Interviewer: What surface does the binder cover?

Designer: A patch of helices, strands and connecting loops on a PqqD family protein from Sphingomonadales. Every structure and outcome here is computed; none of these binders has been made or assayed.

Interviewer: The target sequence is: MPGLQLQNRVVVNPAVLSTAVDGSVVLMDIESGRYFGFDPIATDIWTAIAQPCTIDSLCQDLAARYDAPIEQIRISVLAFLTDLQRKKLIEISPE

The starting nanobody, numbered sequentially rather than by an antibody scheme, is: EVQLVESGGGVVQPGGSLRLSCAASGFIDGSTLLYWYRQAAGIERELIASILGNGIKRYVDSVKGRFTISRDNSENTMYLQMNSLRAEDTGLYYCAKNDLFVDGDFSPHLEDFLVWGQGTLVTVSS

The predicted pose of the binder on its target:
């Protein structure tokens, strides 16, 4: 499959349950029964994609919160979201 | 299976600096979240810094401006540069990565989902 692009839209997989604890999130994928723990960086990303958004808009929002060049944020976010997609924790929405 | 080994701990005077290293044996890449935790005697482990790729970093308020987390270009080694050290920074420092799932039991605690190093001791004393 082609890799993720900045114009793609992403959203959390609705089959994943989550609960927040002190700025972290624990996820449960109901279908696999697997649990994942997210630190505050991953939690910021997860909460931002609770509704569909483009990867580009997500990166711009993170650039306002984190003191890092936008290109480094894009590289890190694309890699992280690709891993979440492989784990079936997110969905790519057409448009 | 990835194993993590910390190094660089030692004894230093207040105001001094140390650089901790975390070497990973096995594959990690730019999608991997890496962490530094510390534990003072009698206290639970505290997450102090996180890094995603080489771009996104987060620190707790008590270390902001003094500590810097980074990764090298190979992405198999993470560092913590600690400057302006204080006595309250004394403790056992652990690196960790997020790559585990818990067996059948739910846990609300992030640390139950982490692969941990052995720890390296930092002592700040005059």
């Amino acid at each position: 499959m082609p890799g993720l692009q900045l114009q793609n839209r992403v959203v959390v997989n609705p089959a994943v349950l989550s609960t927040a604890v002190d700025g972290s999130v624990v996820l449960m994928d109901i279908e696999s029964g697997r649990y994942f723990g997210f630190d505050p960086i991953a939690t910021d990303i997860w909460t931002a994609i609770a509704q569909p958004c483009t990867i580009d808009s997500l990166c711009q929002d993170l650039a306002a919160r984190y003191d890092a060049p936008i290109e480094q944020i894009r590289i890190s976010v694309l890699a992280f979201l690709t891993d979440l997609q492989r784990k079936k924790l997110i969905e790519i929405s057409p448009e | 299976e990835v194993q993590l080994v910390e190094s660089g701990g030692g004894v230093v005077q207040p105001g001094g600096s140390l650089r901790l290293s975390c070497a990973a044996s096995g594959f990690i890449d730019g999608s991997t979240l890496l962490y530094w935790y510390r534990q003072a005697a009698g206290i639970e482990r505290e997450l102090i810094a996180s890094i995603l790729g080489n771009g996104i970093k987060r620190y707790v308020d008590s270390v902001k401006g003094r500590f810097t987390i980074s990764r090298d270009n190979s992405e198999n080694t993470m560092y913590l540069q600690m400057n302006s050290l204080r006595a309250e920074d004394t403790g056992l420092y652990y690196c960790a990565k997020n790559d585990l799932f818990v067996d059948g039991d739910f846990s609300p605690h992030l640390e139950d989902f982490l692969v941990w190093g052995q720890g390296t001791l930092v002592t700040v004393s005059s």

In round one, what comes of changing binder arginine 58 to tyrosine and leucine 114 to isoleucine?

Designer: The pair is expected to enhance affinity and becomes the running best. In CDR2, Tyr58 lies against target Pro40 and Ile41 as arginine did, and a ring may suit those nonpolar residues better. Binder Leu47 also gains Pro40, while position 114 in CDR3 still makes no lasting contact.

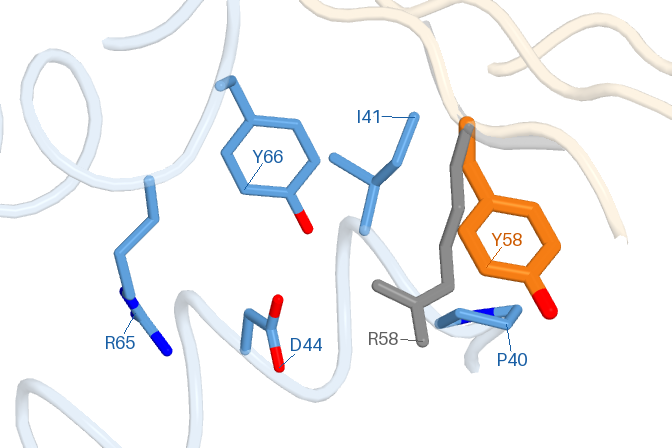
Arginine 58 to tyrosine by target Pro40 and Ile41, with the old side chain gray, the new orange and the target blue. Dashes in these pictures mark polar contacts in a single prediction; the text counts only contacts that most of the models share.

Interviewer: Round two: tyrosine 35 to arginine, lysine 57 to isoleucine, phenylalanine 106 to serine and proline 108 to methionine?

Designer: That scores below the running best. In CDR3, Ser106 loses the ring's contacts with target Thr19, Val26 and Tyr35, a plausible cost, and Met108 trades target Val21 for Tyr35. Binder positions 35 and 57 keep their neighbors.

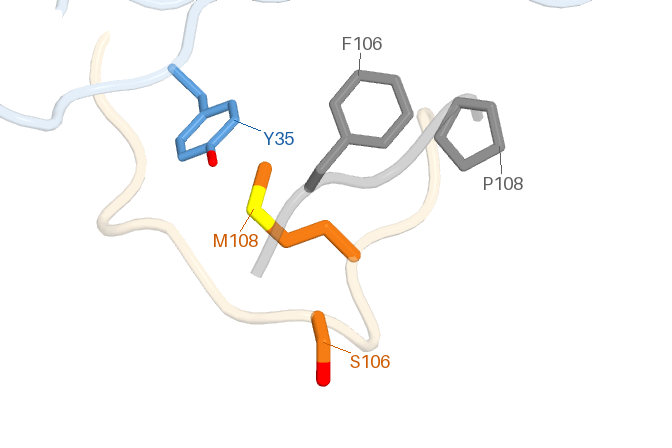
Phenylalanine 106 to serine and proline 108 to methionine, near target Tyr35.

Interviewer: And leucine 52 to valine, asparagine 98 to lysine and leucine 100 to histidine?

Designer: The calculation strongly disfavors them and finds no reliable placement. Binder Leu52 meets target Ile41, Ser76 and Phe80, Asn98 hydrogen-bonds to the target's Gly37 backbone, and Leu100 meets target Phe36, Phe38 and Lys87. Disturbing any of these could matter.

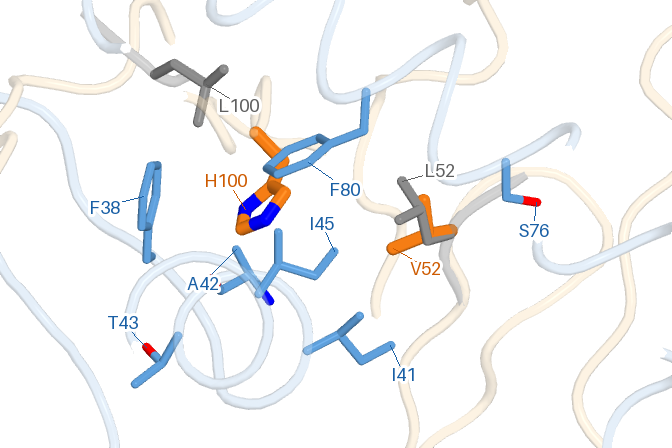
Leucine 100 to histidine and leucine 52 to valine, near target Phe38, Ile41 and Phe80.

Interviewer: What about proline 108 to isoleucine with phenylalanine 113 to methionine?

Designer: They are predicted to destabilize the complex greatly, leaving its geometry uncertain. Binder Pro108 touches target Val21, and Phe113 covers target Val26, Tyr35, Phe36 and Gly37. Replacing both may unsettle CDR3.

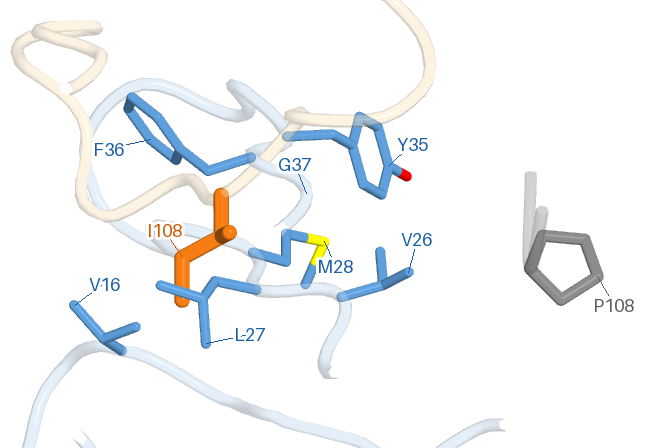
Proline 108 to isoleucine, near target Val26, Leu27 and Tyr35.

Interviewer: Round five: asparagine 98 to threonine and phenylalanine 101 to glutamate?

Designer: This scores far below the running best, without a dependable structure. Threonine may miss the hydrogen bond to target Gly37. Glutamate could in principle pair with target Arg34, but it removes a ring resting on Arg34 and Phe36.

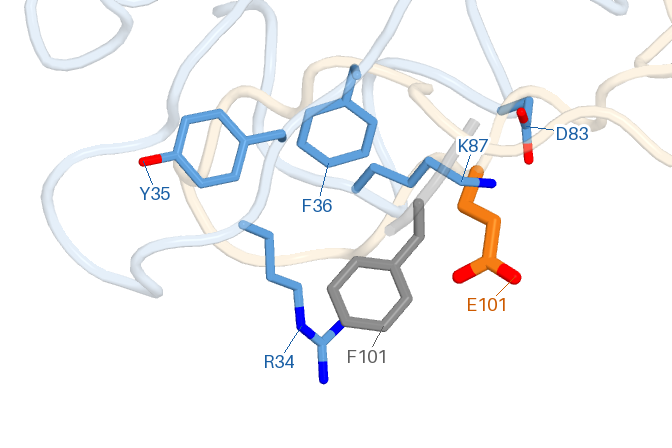
Phenylalanine 101 to glutamate, near target Arg34 and Phe36.

Interviewer: Serine 50 to arginine, isoleucine 56 to valine and phenylalanine 113 to valine?

Designer: These are expected to reduce affinity sharply, and no clear binding mode emerges. Arginine may be too large where binder Ser50 hydrogen-bonds to target Asp39. The valines offer less surface, at 56 to target Ile41, Tyr66 and Ile73, and at 113 to the strand around target Phe36.

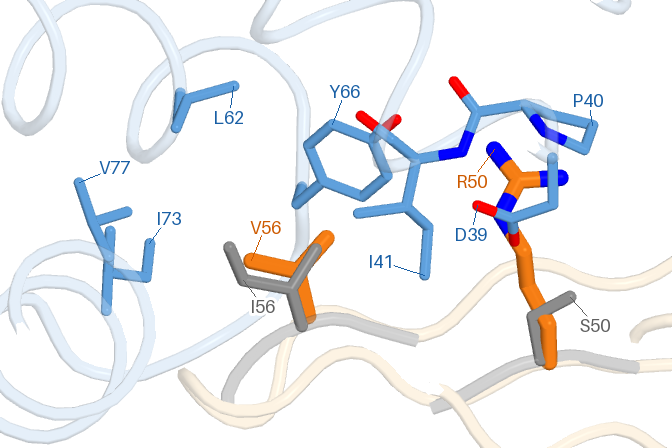
Isoleucine 56 to valine and serine 50 to arginine, near target Asp39, Ile41 and Tyr66.

Interviewer: How do leucine 52 to aspartate, aspartate 105 to phenylalanine and phenylalanine 106 to tyrosine fare?

Designer: They are heavily disfavored by the calculation, which cannot settle on a pose. A charge replacing leucine against target Ile41 and Phe80 is a likely liability. Binder Asp105 has no stable contact to lose, while Phe106 has its patch around target Val26.

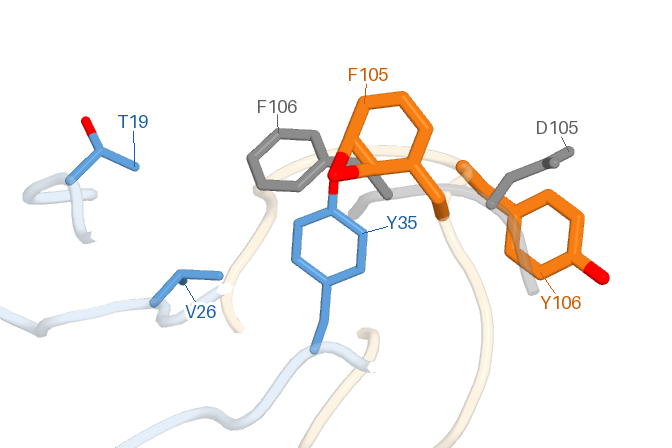
Phenylalanine 106 to tyrosine and aspartate 105 to phenylalanine, with target Thr19, Val26 and Tyr35.

Interviewer: Round eight: threonine 32 to aspartate and tyrosine 58 to arginine?

Designer: The pair scores below the running best. Position 32 in CDR1 stays without a regular partner, and Arg58 still meets target Pro40 and Ile41. This fits a preference for tyrosine, though neither this round nor the first isolates it.

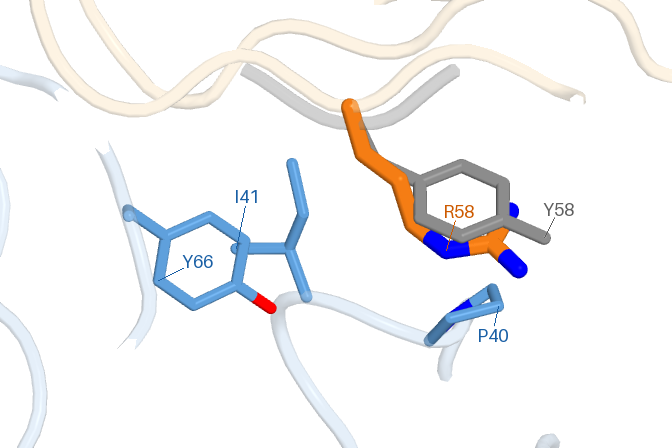
Tyrosine 58 to arginine, near target Pro40 and Ile41.

Interviewer: Tyrosine 58 to histidine, leucine 100 to phenylalanine and proline 108 to phenylalanine?

Designer: Marked destabilization is predicted. The outgoing residues touch target Pro40, Phe38 and Val21 respectively, among others, but without a trustworthy new pose, contacts cannot explain the result.

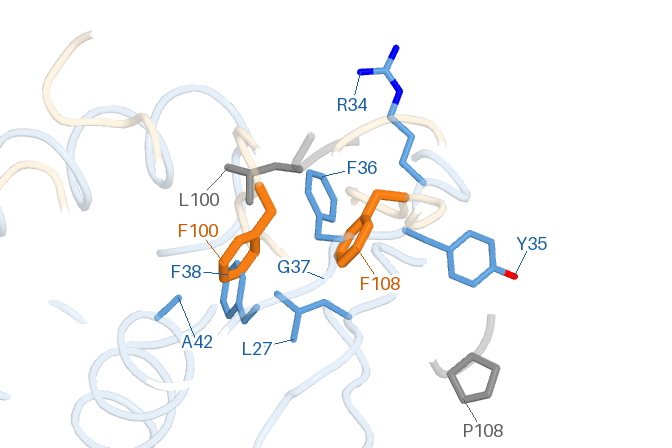
Leucine 100 and proline 108 each to phenylalanine, near target Tyr35, Phe36 and Phe38.

Interviewer: Round ten: glycine 55 to alanine and aspartate 99 to asparagine?

Designer: The calculation favors this pair, and both carry forward. In CDR2, Ala55 rests on target Gln72, which glycine only grazed. The added methyl may help, as might removing a charge at 99, though neither residue there makes steady contact. Binder Leu52 loses its packing with target Ser76, and Pro108 with target Val21.

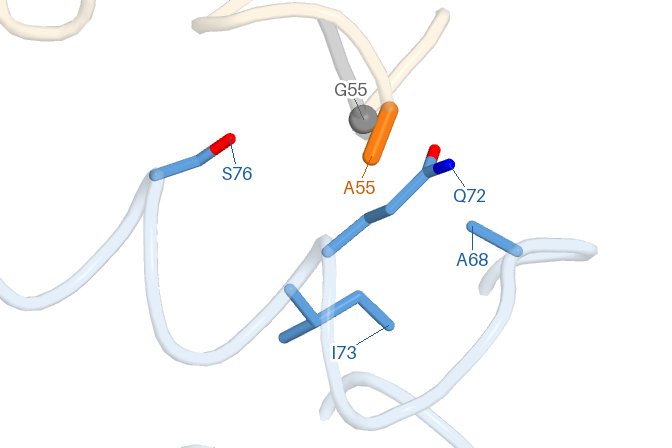
Glycine 55 to alanine, near target Gln72 and Ser76.

Interviewer: What of serine 31 to leucine, serine 50 to tyrosine and alanine 55 to serine?

Designer: Affinity is expected to fall steeply, and the binder's position becomes uncertain. Bulky residues replace small ones beside target Ala79 and Asp39, possibly crowding them, while the side chain facing target Gln72 turns polar.

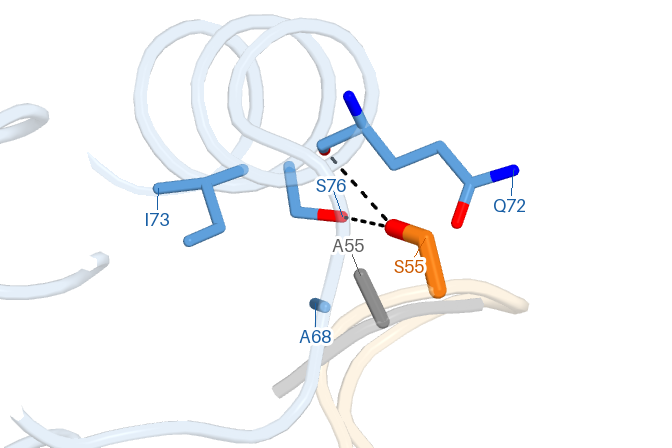
Alanine 55 to serine, near target Gln72 and Ser76.

Interviewer: Serine 107 to asparagine with leucine 110 to proline?

Designer: That scores about level with the running best and is not kept. Binder Pro110 reaches target Val21 and Ser24, where leucine only brushed Ser24, and position 107 remains unengaged. Target Tyr35 swaps binder Phe106 for Pro108, so gains and losses may cancel.

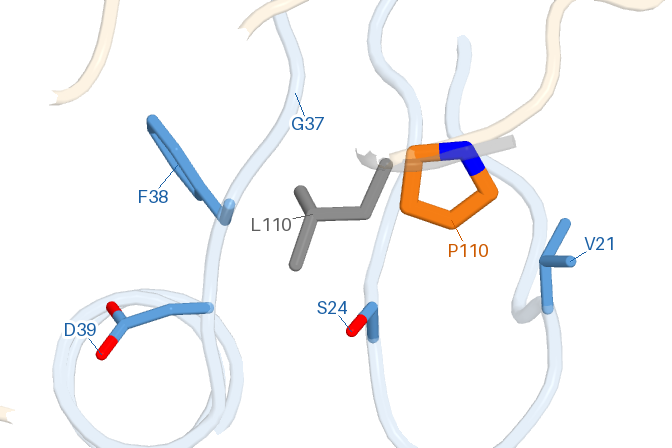
Leucine 110 to proline, near target Val21 and Ser24.

Interviewer: Round thirteen: serine 50 to valine, leucine 100 to phenylalanine, valine 102 to histidine and phenylalanine 113 to methionine?

Designer: Together they are predicted to stabilize the complex, giving a new running best. Binder Phe100 meets target Phe36, Phe38 and Lys87, where leucine by now meets only Lys87, so aromatic packing may contribute. Val50 gives up the hydrogen bond to target Asp39, but binder Tyr35 forms one. His102 leans on target Tyr35 in place of a backbone hydrogen bond, and Met113 retains target Val26 and Phe36. The substitutions at 100 and 113 both appeared in rejected sets, so context seems important.

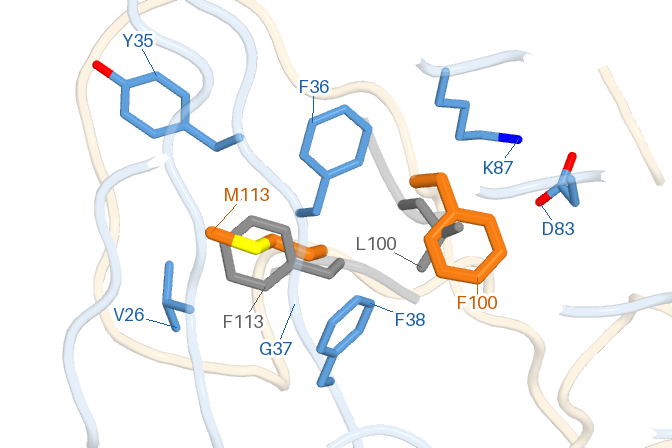
Leucine 100 to phenylalanine and phenylalanine 113 to methionine, near target Val26, Phe36 and Phe38.

Interviewer: And isoleucine 56 to tyrosine with phenylalanine 101 to tryptophan?

Designer: They score far below the running best, with no convincing placement. Binder Ile56 sits among target Ile41, Tyr66 and Ile73, and Phe101 among target Arg34, Phe36 and Lys87. Either site may lack room for more bulk.

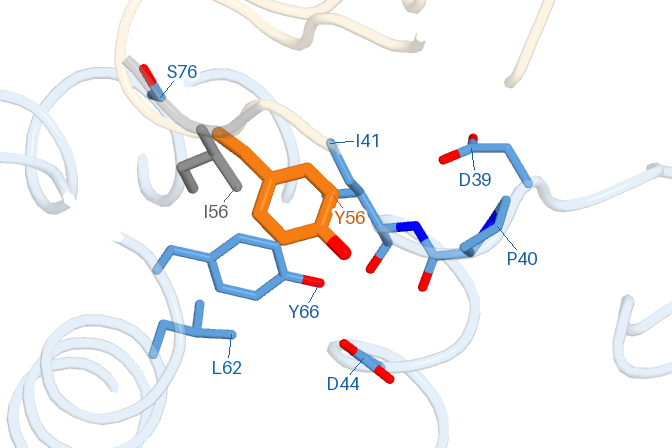
Isoleucine 56 to tyrosine, near target Ile41 and Tyr66.

Interviewer: Serine 107 to asparagine, proline 108 to isoleucine and leucine 110 to proline?

Designer: This set is expected to enhance affinity and is kept. Binder Ile108 engages target Leu27 and Asp29, where proline only skimmed Val21 and Val26. Position 110 moves from target Gly37 through Asp39 over to Arg34, and Asn107 stays peripheral. Binder His102 gains a hydrogen bond to the target's Lys87 backbone and Phe106 reaches target Ala15, although some contacts go, including Leu52's backbone bond to target Ser76. Relocating the proline may reshape CDR3, but the background has changed since round twelve, so Ile108 cannot take sole credit.

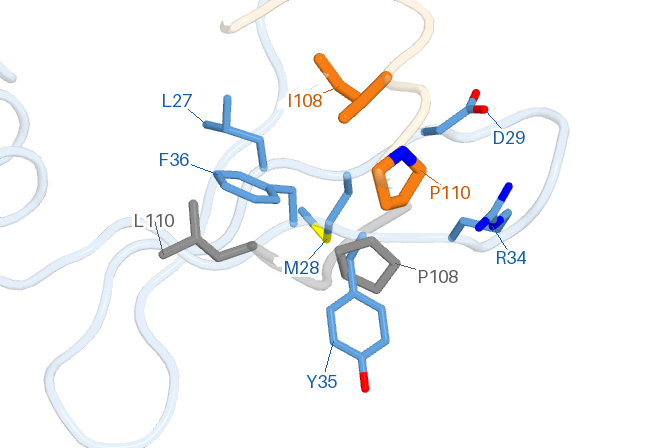
Leucine 110 to proline and proline 108 to isoleucine, near target Leu27, Asp29 and Arg34.

Interviewer: Histidine 102 to arginine, proline 110 to leucine, methionine 113 to phenylalanine and isoleucine 114 to leucine?

Designer: The calculation strongly disfavors them. Position 102 loses target Lys87 and Leu89, 110 loses target Arg34, and 114 loses target Phe36. Binder Glu111's salt bridge to Arg34 also breaks. Phe113's wider contact around Phe36 apparently cannot compensate.

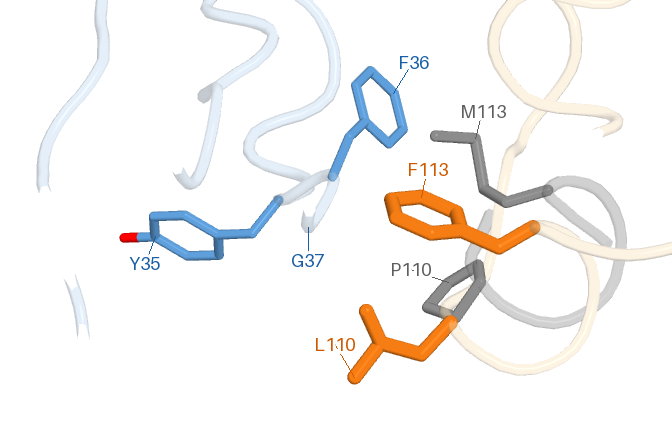
Proline 110 to leucine and methionine 113 to phenylalanine, near target Tyr35, Phe36 and Gly37.

Interviewer: What about leucine 33 to isoleucine, lysine 57 to asparagine and methionine 113 to leucine?

Designer: A large drop in affinity is predicted. In CDR1, Ile33 exchanges target Ile41 for Ala42, while position 57 stays marginal. Leu113 spreads from target Phe36 onto Tyr35 and Gly37, and the binder again loses its His102 hydrogen bond and Glu111 salt bridge. Met113 may therefore support this loop arrangement, though it never changes alone.

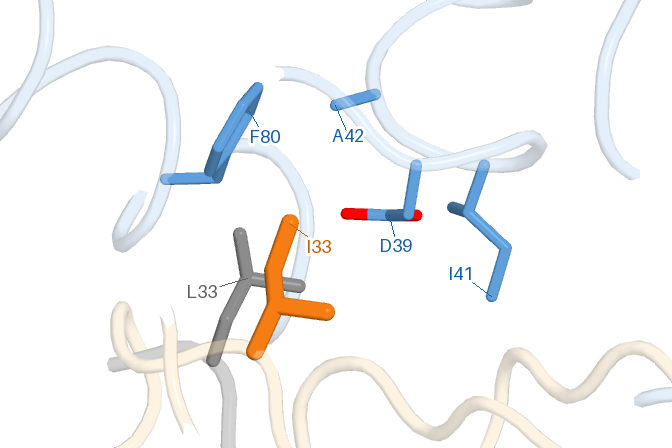
Leucine 33 to isoleucine, near target Asp39, Ile41, Ala42 and Phe80.

Interviewer: Which design is best overall?

Designer: The one from round fifteen, which also carries the substitutions of rounds one, ten and thirteen and scores far above the start: EVQLVESGGGVVQPGGSLRLSCAASGFIDGSTLLYWYRQAAGIERELIAVILGNAIKYYVDSVKGRFTISRDNSENTMYLQMNSLRAEDTGLYYCAKNNFFHDGDFNIHPEDMIVWGQGTLVTVSS

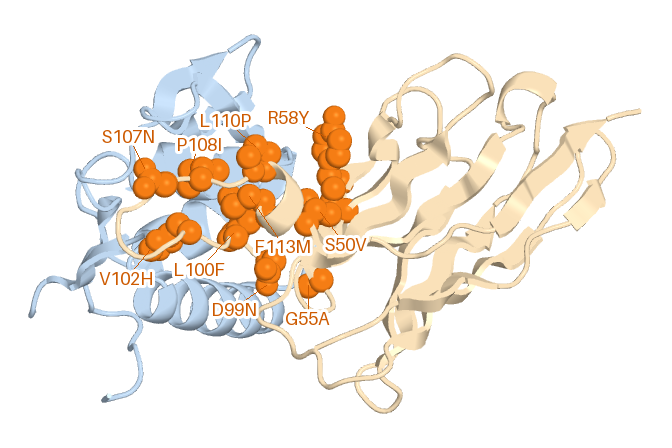
The final complex, with the target pale blue, the binder pale orange and changed side chains as orange spheres.

Interviewer: So what does this target want from a binder?

Designer: The predictions favor nonpolar cover around target Ile41 and Phe80, supplied by binder Leu33, Val50, Leu52, Ile56 and Tyr58. Beside these, a small Ala55 meets target Gln72, and binder Tyr35 hydrogen-bonds to target Asp39.

In CDR3, they favor aromatic Phe100 against target Phe36, Phe38 and Phe80, His102 bonding to the target's Lys87 backbone, and hydrophobic Phe106 and Ile108 by target Ala15 and Leu27. Binder Pro110 and acidic Glu111 engage target Arg34, while Met113 and Ile114 cover target Phe36.

They disfavor sets that put bulk at 50 or 56, shorten or charge Leu52, replace Phe101, or replace Met113 in the rearranged loop. Every round changes several residues, so these preferences apply to combinations, and a substitution rejected in one setting may be favored in another.